Student: The patch I want an antibody to cover is awkward: exposed tryptophans (W6, W79, W80) call for greasy contact, yet acids (D54, D56, D117) sit close to bases (K57, R77, R99, R102). A side chain that suits one neighbor may offend the next. The target is a bacterial methionine--tRNA ligase, the enzyme that loads methionine onto its tRNA. I number each chain straight through from its first residue, not by an antibody scheme.
Target sequence: MGKLLWQQAAFWPALGTLGIDVTTQDSPGEITIDDFVKVELKTARVKAVEPHPDADKLLVLTVEVGEEERTICAGIRQWWQPEQLVGKNIIIVANLAPRKLRGVLSQGMLLAVQDGDSVVPLTSMNPVQSGLRVS
Starting antibody, heavy and light chains: VH: QVQLQQPGAELVKPGTSMKLSCKASGYTFTNQNIHWVKQRPGQGLEWIGMIQARFGWTKYNENFKSKATLTVDKSSSTAYMQFSSLTSEDSAVYYCVRILVLFPFQFFVFAYWGQGTTLTVSS VL: DIVLTQSPASLAVSLGQRATISCRASESLDLDEYDDLHWYQQKPGQPPKLLIFRASDLESGIPVRFSGSGSRTDFTLTINPVEADDVATYYCHQNLNDPFTFGSGTKLEIK

Co-folded model of the target and the binder:
Amino acid sequence: MGKLLWQQAAFWPALGTLGIDVTTQDSPGEITIDDFVKVELKTARVKAVEPHPDADKLLVLTVEVGEEERTICAGIRQWWQPEQLVGKNIIIVANLAPRKLRGVLSQGMLLAVQDGDSVVPLTSMNPVQSGLRVS
Amino acid sequence: QVQLQQPGAELVKPGTSMKLSCKASGYTFTNQNIHWVKQRPGQGLEWIGMIQARFGWTKYNENFKSKATLTVDKSSSTAYMQFSSLTSEDSAVYYCVRILVLFPFQFFVFAYWGQGTTLTVSS
Amino acid sequence: DIVLTQSPASLAVSLGQRATISCRASESLDLDEYDDLHWYQQKPGQPPKLLIFRASDLESGIPVRFSGSGSRTDFTLTINPVEADDVATYYCHQNLNDPFTFGSGTKLEIK
Repeated sequence: MGKLLWQQAAFWPALGTLGIDVTTQDSPGEITIDDFVKVELKTARVKAVEPHPDADKLLVLTVEVGEEERTICAGIRQWWQPEQLVGKNIIIVANLAPRKLRGVLSQGMLLAVQDGDSVVPLTSMNPVQSGLRVS
Repeated sequence: QVQLQQPGAELVKPGTSMKLSCKASGYTFTNQNIHWVKQRPGQGLEWIGMIQARFGWTKYNENFKSKATLTVDKSSSTAYMQFSSLTSEDSAVYYCVRILVLFPFQFFVFAYWGQGTTLTVSS
Repeated sequence: DIVLTQSPASLAVSLGQRATISCRASESLDLDEYDDLHWYQQKPGQPPKLLIFRASDLESGIPVRFSGSGSRTDFTLTINPVEADDVATYYCHQNLNDPFTFGSGTKLEIK
């Protein structure tokens, strides 16, 4: 259910007919607080990072989320090497339905921004424990 | 606006080495990777490789590992491709290309192309 | 390597008619509910120009008479109606896995 909200925004017919650059994409419109609470954002800590075996643009992150461990695929390999990420705090969408990306199960989504011409993962201003809910 | 400037043509003899340039402007050079693409008449487009402008990391199409070396000069915002020992099979148009990141950002396209350098290797 | 097989290699179409170009991938290009397949137009003496990305999304500034469809391994570029300005070679392209590969191209001519 949560993945349909974000992925359906990318399937909007108007986007396909208008020729869209990600930097000029139209806003999806206003949401309510009830919509926001459907998305579970949590802090996580990167424990290990490996290249994805079947998608060279992806990294496979093993992350700690409180007491659990998860695998998350992230499309940041062009800008980040594994050793830069291990030990870092990140923010994930924790309740995104698991999905297989080229054979590897991804159990959430890393949040990042496109800062001009690069992609930068989000983190907390200070170190925090993993598994904390973001609001 | 993103621009990639390449020399229009180069004529060289077989057996020499040569360095093609690609001068970037209109963006922060170290924020994006530069890709290189070869096009021979009637043979379509071949991806040669890429270089990460910030740290110099490279990836090569296996077919080009022994032929091409990719480098950057951050101070001049210029990417280079150097050929080892040229043959007539290296005669082609060579493009440098910068990607455009899409939403969601695991997707990208080859959106910004140089005009290409026509390399002719002839005795 | 992911092989992209385009058909036909060349195509002659009357002005105002529909042109259809096929691209078949040697493996599925599906990634996260998108297809990592893109279409480029190349006119003589020019670099390739992006037309369609992620199989069906139209690039800014490209006329709506260009459209893309398909999924997984089978993709189609449609030009309808064909205009004189469309004389070019068309390439499909994938950047899911190294080496990033292009189709062999389809040359469109007006008959």

Tutor: That antibody is our first template. Its heavy chain reaches W79, Q78 and D117, while its light chain lies along D54 to K57 and near R99 and R102. Every structure here, and every verdict of better, worse or unchanged, is a computer's estimate and not a laboratory measurement.

Student: The first step makes four swaps: heavy L102A and F107W in the third heavy loop (CDR-H3), light L29D in CDR-L1 and light L58V in CDR-L2. What happens?

Tutor: The calculation disfavors the set, so the template stays. In the template, heavy L102 only grazes the target's V22, heavy F107 grazes K57, light L29 grazes R102, and light L58 has no steady contact. The model can't settle on a trustworthy pose for the variant, so there are no new contacts to read. Such slight old contacts don't explain the loss.

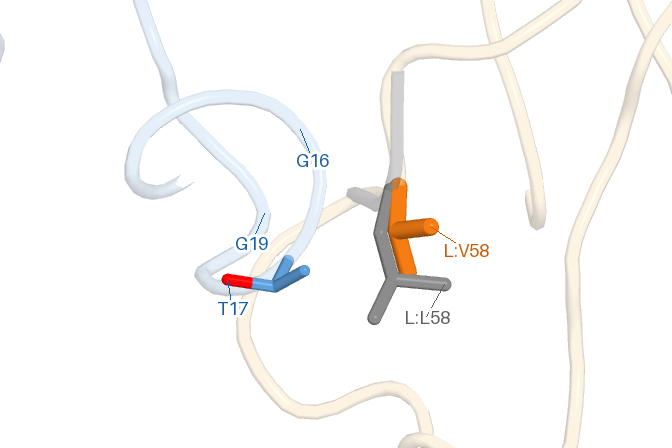
Light L58V, with the old side chain in gray, the new one in orange and target residues G16, T17 and G19 in blue, the variant being laid onto the earlier design's pose. These views use one predicted model apiece and draw its polar contacts as dashes; the text goes by what most predictions agree on, which may be fewer bonds.

Student: Next come heavy Y27W in CDR-H1, heavy F108L in CDR-H3, light E33Y in CDR-L1 and light L58Y in CDR-L2.

Tutor: Together they are predicted to be harmless, with no real change, and the template stays. Heavy W27 now touches G116 instead of grazing D117. Heavy L108 keeps Q78 but trades K57 for W79, and light Y33 finds R99, where E33 had no steady partner. Light Y58 still touches nothing steadily. The pose shifts too, and heavy Q32 gives up its H-bond to the backbone of D117. Probably the new contacts and the lost ones roughly cancel.

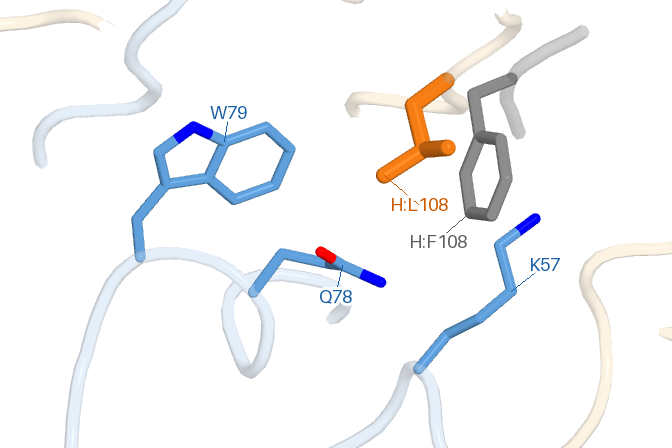
Heavy F108L beside target residues K57, Q78 and W79.

Student: Heavy F108L returns, this time with only light S28A from CDR-L1.

Tutor: A predicted loss, and neither swap is kept. Heavy F108 covers K57 and Q78 in the template. Light S28 bonds to R102 through its own backbone, which alanine also has, so losing the serine side chain needn't break that bond. No reliable pose emerges, and the contacts leave the result unexplained. Since F108L is harmless in other company, it can't simply be blamed.

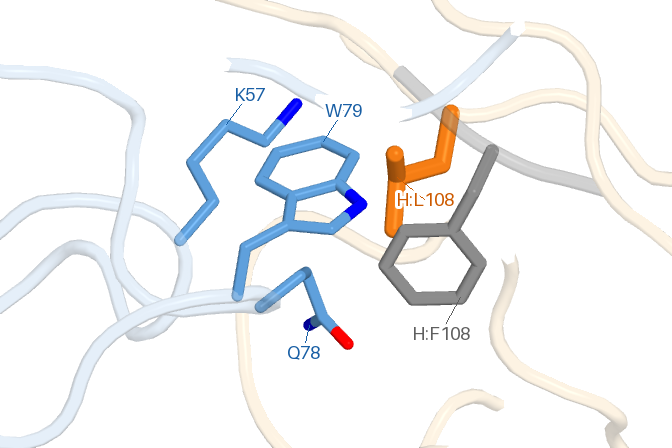
Heavy F108L beside target residues K57, Q78 and W79.

Student: Now heavy W57I in CDR-H2, with light E59Q in CDR-L2.

Tutor: No change to speak of, so the template holds. Heavy I57 still rests on Q81, as W57 does, and light 59 has no steady contact in either form. Elsewhere, light L96 loses its backbone-to-backbone H-bond with D56, while heavy F105 gains V113 and Q114 but leaves I76. A likely reading is that a smaller greasy side chain is enough against Q81.

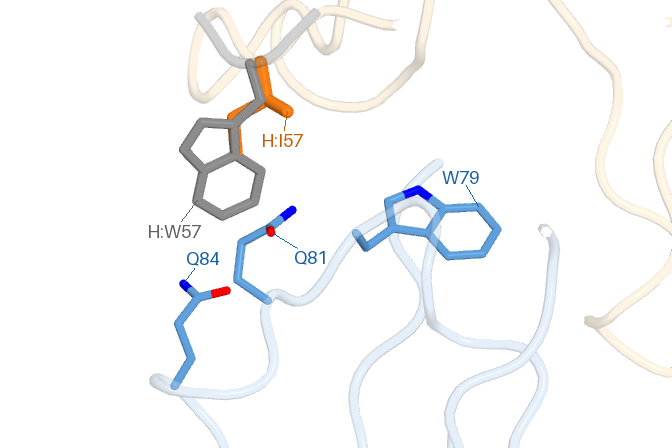
Heavy W57I beside target residues W79, Q81 and Q84.

Student: Two light-chain swaps follow: D57I in CDR-L2 and N97D in CDR-L3.

Tutor: The pair is predicted to be harmful and is dropped. Light D57 has no steady contact, but the side chain of light N97 H-bonds to the backbone of D54, A55 and D56. The model offers no dependable pose for the variant. One plausible reason is charge: aspartate at 97 brings a negative group towards two target acids. D57I came along, though, so the blame isn't settled.

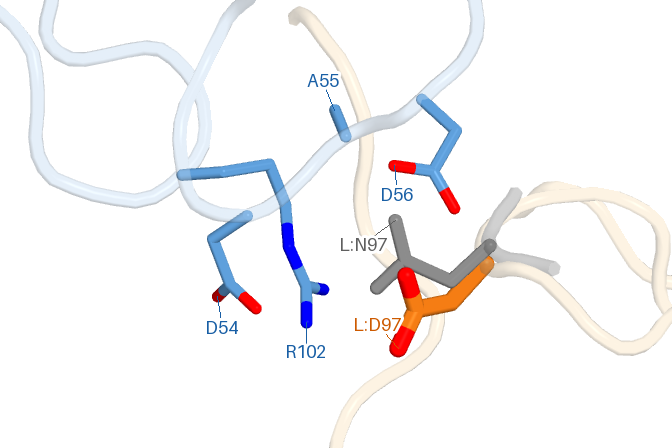
Light N97D beside target residues D54, A55, D56 and R102, the variant being laid onto the earlier design's pose.

Student: What about heavy N31S in CDR-H1, heavy Q52N in CDR-H2, heavy F108Y in CDR-H3 and light E33D in CDR-L1?

Tutor: Level with the template, which therefore stays. Heavy S31 still sits against D117, and Y108 still covers K57 and Q78. Heavy N52 gains an H-bond to the backbone of Q78, which Q52 only grazed, and heavy K59 picks up a salt bridge with D56. Light 33 remains without a steady contact. Those gains look useful, yet the prediction doesn't reward them, and the contacts don't say why.

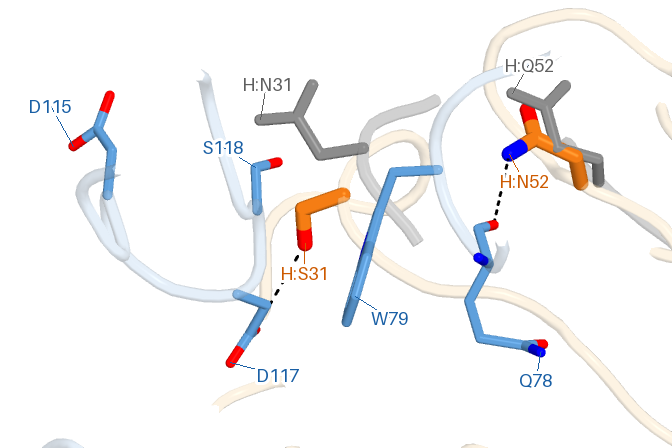
Heavy N31S and Q52N beside target residues Q78, W79, D115, D117 and S118.

Student: The next step is bulkier: heavy N33W in CDR-H1, heavy V101H and L102W in CDR-H3, and light E33L in CDR-L1.

Tutor: Disfavored, and nothing is carried forward. In the template, the side chain of heavy N33 H-bonds to the backbone of Q78, V101 lies against W79 and Q114, L102 just reaches V22, and light E33 is idle. The variant gets no pose worth trusting. Perhaps two added tryptophans are too large for the space, but the four swaps can't be separated.

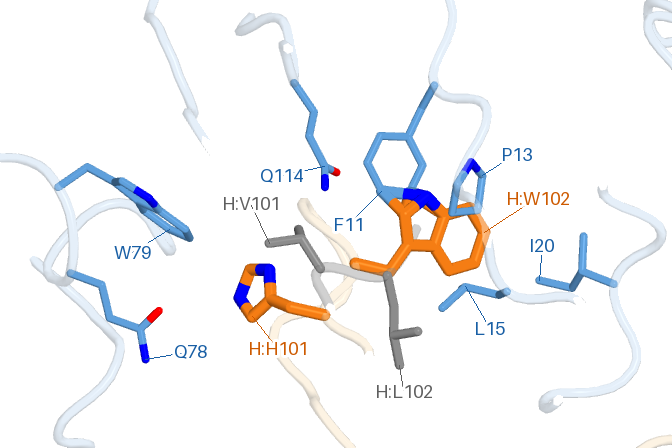
Heavy V101H and L102W beside target residues F11, P13, L15, I20, Q78, W79 and Q114.

Student: Heavy Q52N comes back, now with light D98N in CDR-L3.

Tutor: A predicted gain, so both swaps join the template. Light D98 touches D56 with a like charge close by; N98 keeps the touch without the charge, though D98's backbone H-bond to D56 is no longer seen. Heavy N52 only skims Q78 and W79, much as Q52 did. Elsewhere, heavy K59 gains a salt bridge with D56, F55 meets Q84 and W57 meets W79. Easing the repulsion at D56 is the likeliest help, since Q52N brings no gain in its earlier company.

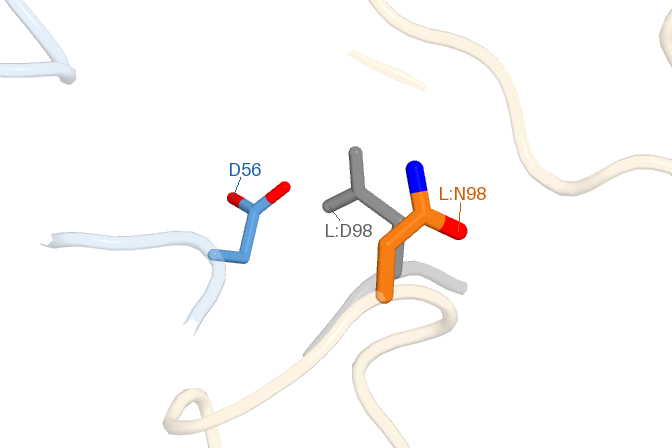
Light D98N beside target residue D56.

Student: On this new template, try two arginines: heavy N31R in CDR-H1 and light F100R in CDR-L3.

Tutor: The calculation disfavors them, and the template keeps N31 and F100. That may surprise you, because both find partners: heavy R31 forms a salt bridge with D115, and light R100 forms one with D56, where F100 made greasy contact. But heavy K59 loses its own salt bridge with D56, light N95 loses its H-bond to K57, and light L96 loses its backbone bond to D56. It seems the new charge pairs don't repay what they displace.

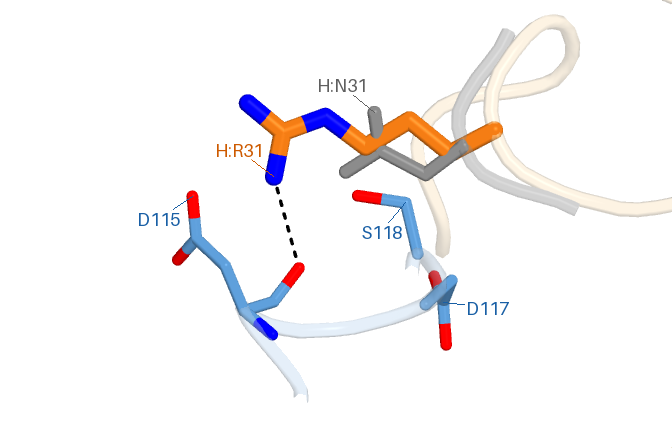
Heavy N31R beside target residues D115, D117 and S118.

Student: Then heavy K59R in CDR-H2, with heavy F108T in CDR-H3.

Tutor: Predicted to be neither helpful nor harmful, so the template is unchanged. Heavy R59 keeps the salt bridge with D56 and, like K59, sits near the like-charged R77. Heavy T108 touches W79, where F108 touched Q78. Swapping one positive side chain for another probably preserves what matters at 59.

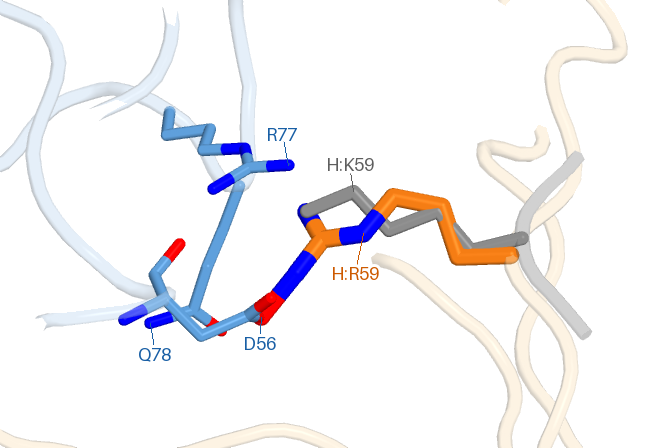
Heavy K59R beside target residues D56, R77 and Q78.

Student: Four more: heavy N33V in CDR-H1, heavy F55P in CDR-H2, heavy F105Y in CDR-H3 and light D35E in CDR-L1.

Tutor: This set is favored, and all four enter the template. Heavy V33 gives up N33's H-bond to the backbone of Q78 and leans on W79 instead. Heavy Y105 keeps F105's contacts with G75, I76, A112 and V119, and adds an H-bond to the backbone of L110. Heavy P55 loses the touch on Q84, and light 35 is idle in both forms. As the pose shifts, heavy H35 and N52 both H-bond to Q78, while Q32 loses its H-bonds to W79 and D117. Tyrosine's added hydroxyl is a reasonable part of the explanation, but the step doesn't isolate it.

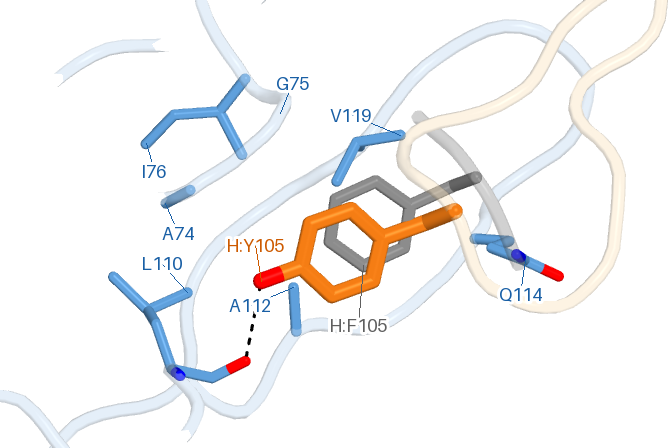
Heavy F105Y beside target residues A74, G75, I76, L110, A112, Q114 and V119.

Student: With those in place, consider heavy Q32Y in CDR-H1 and three light swaps: D32I in CDR-L1, S60H in CDR-L2 and N97R in CDR-L3.

Tutor: A large predicted loss; all four are discarded. Light D32 holds a salt bridge with R99, which isoleucine can't make. Light N97 H-bonds to the backbone of D54 and D56 and rests on A55. Heavy Q32 has only a faint touch on D117 and S118, and light S60 has none that lasts. The model yields no convincing pose, so losing the acid at light 32 is a likely contributor, not a proven one.

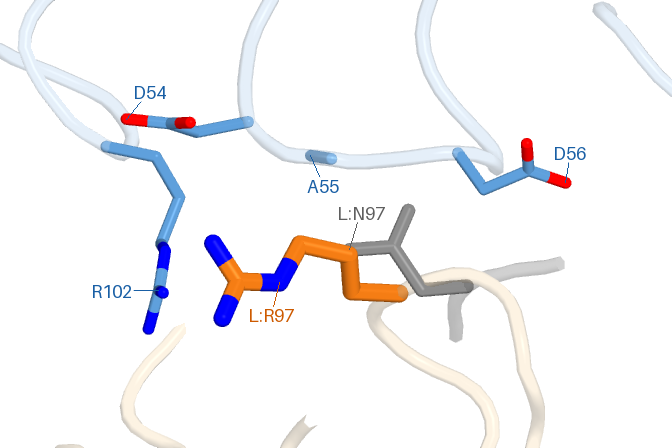
Light N97R beside target residues D54, A55, D56 and R102.

Student: Heavy W57I and heavy K59R, both in CDR-H2, now appear together.

Tutor: The calculation favors the pair, and both are carried forward. Heavy W57 touches R77, Q78, W79 and Q81; I57 touches W79, W80 and Q81. Heavy R59 again keeps the salt bridge with D56, and F108 gains contact with K57. Each swap is harmless in its earlier step, so the benefit may depend on the pairing or on the newer template. The extra greasy contact with W80 is a plausible part of it.

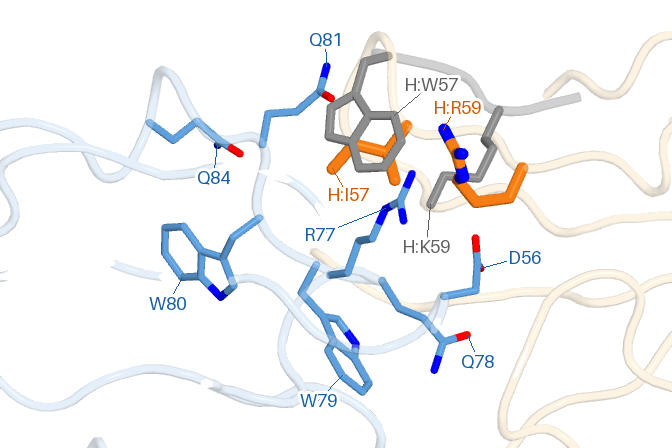
Heavy W57I and K59R beside target residues D56, R77, Q78, W79, W80, Q81 and Q84.

Student: And heavy R98L and F108L in CDR-H3, with light F53P in the framework and light D57M in CDR-L2?

Tutor: Predicted to be strongly harmful, so the template stands. Heavy R98 has a salt bridge with D117, and L98 has no steady contact at all. Heavy L108 again swaps K57 for W79, light P53 is as idle as F53, and light M57 gains Q8. Heavy Y105 also loses A112 and V119. Losing the positive charge opposite D117 is the likeliest main cause, though four swaps came together.

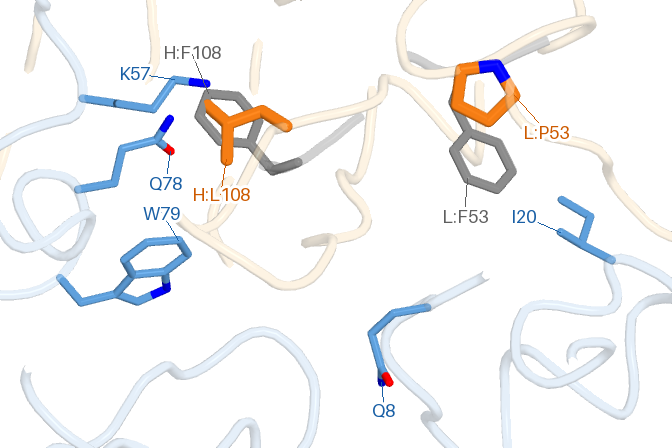
Heavy F108L and light F53P beside target residues Q8, I20, K57, Q78 and W79.

Student: So which design finishes best?

Tutor: The template from the step pairing heavy W57I with K59R. It is predicted to be far better than the start, with moderate confidence in its interface. It carries heavy N33V, Q52N, F55P, W57I, K59R and F105Y, and light D35E and D98N.
Final antibody, heavy and light chains: VH: QVQLQQPGAELVKPGTSMKLSCKASGYTFTNQVIHWVKQRPGQGLEWIGMINARPGITRYNENFKSKATLTVDKSSSTAYMQFSSLTSEDSAVYYCVRILVLFPYQFFVFAYWGQGTTLTVSS VL: DIVLTQSPASLAVSLGQRATISCRASESLDLDEYEDLHWYQQKPGQPPKLLIFRASDLESGIPVRFSGSGSRTDFTLTINPVEADDVATYYCHQNLNNPFTFGSGTKLEIK

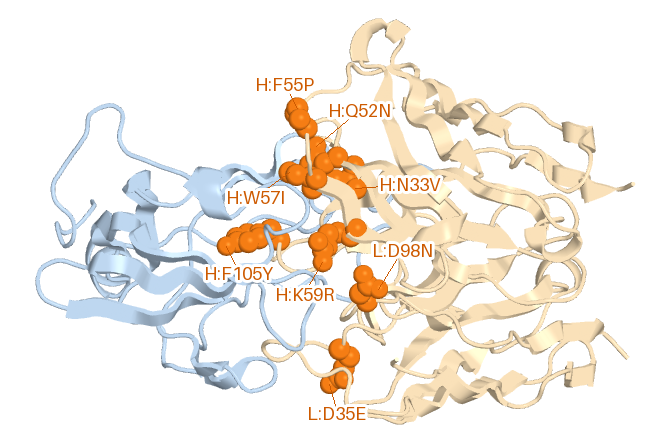
The whole final complex, with the target in pale blue, the binder in pale orange and the side chains that differ from the start as orange spheres.

Student: What does this target want from a binder, then?

Tutor: The predictions favor matching each part of the patch in kind. Around W79 and W80, they favor modest greasy side chains: heavy V33, I57 and V101. At heavy 105 they favor an aromatic ring, with tyrosine also bonding to L110's backbone. Heavy 108 is forgiving, since leucine, tyrosine and threonine each pass without harm in at least one step.

For charge, keep a positive side chain at heavy 98 for D117 and at heavy 59 for D56; lysine and arginine both serve at 59. Keep acids at light 27, 32 and 36, facing R102, R99 and K57. Only 32 of those three is tested, and in mixed company.

Next to D54 and D56, the light chain seems to want uncharged amides: N97 and N98. Both charged replacements at 97 fall in losing steps, though never alone.

Avoid extra acids near D54 and D56, and don't count on a new arginine to pay for itself if it disturbs existing bonds. Be wary of tryptophan at heavy 33 or 102. Most swaps came in groups, so treat these as leads to test one at a time; whether any of these antibodies really binds is still unknown.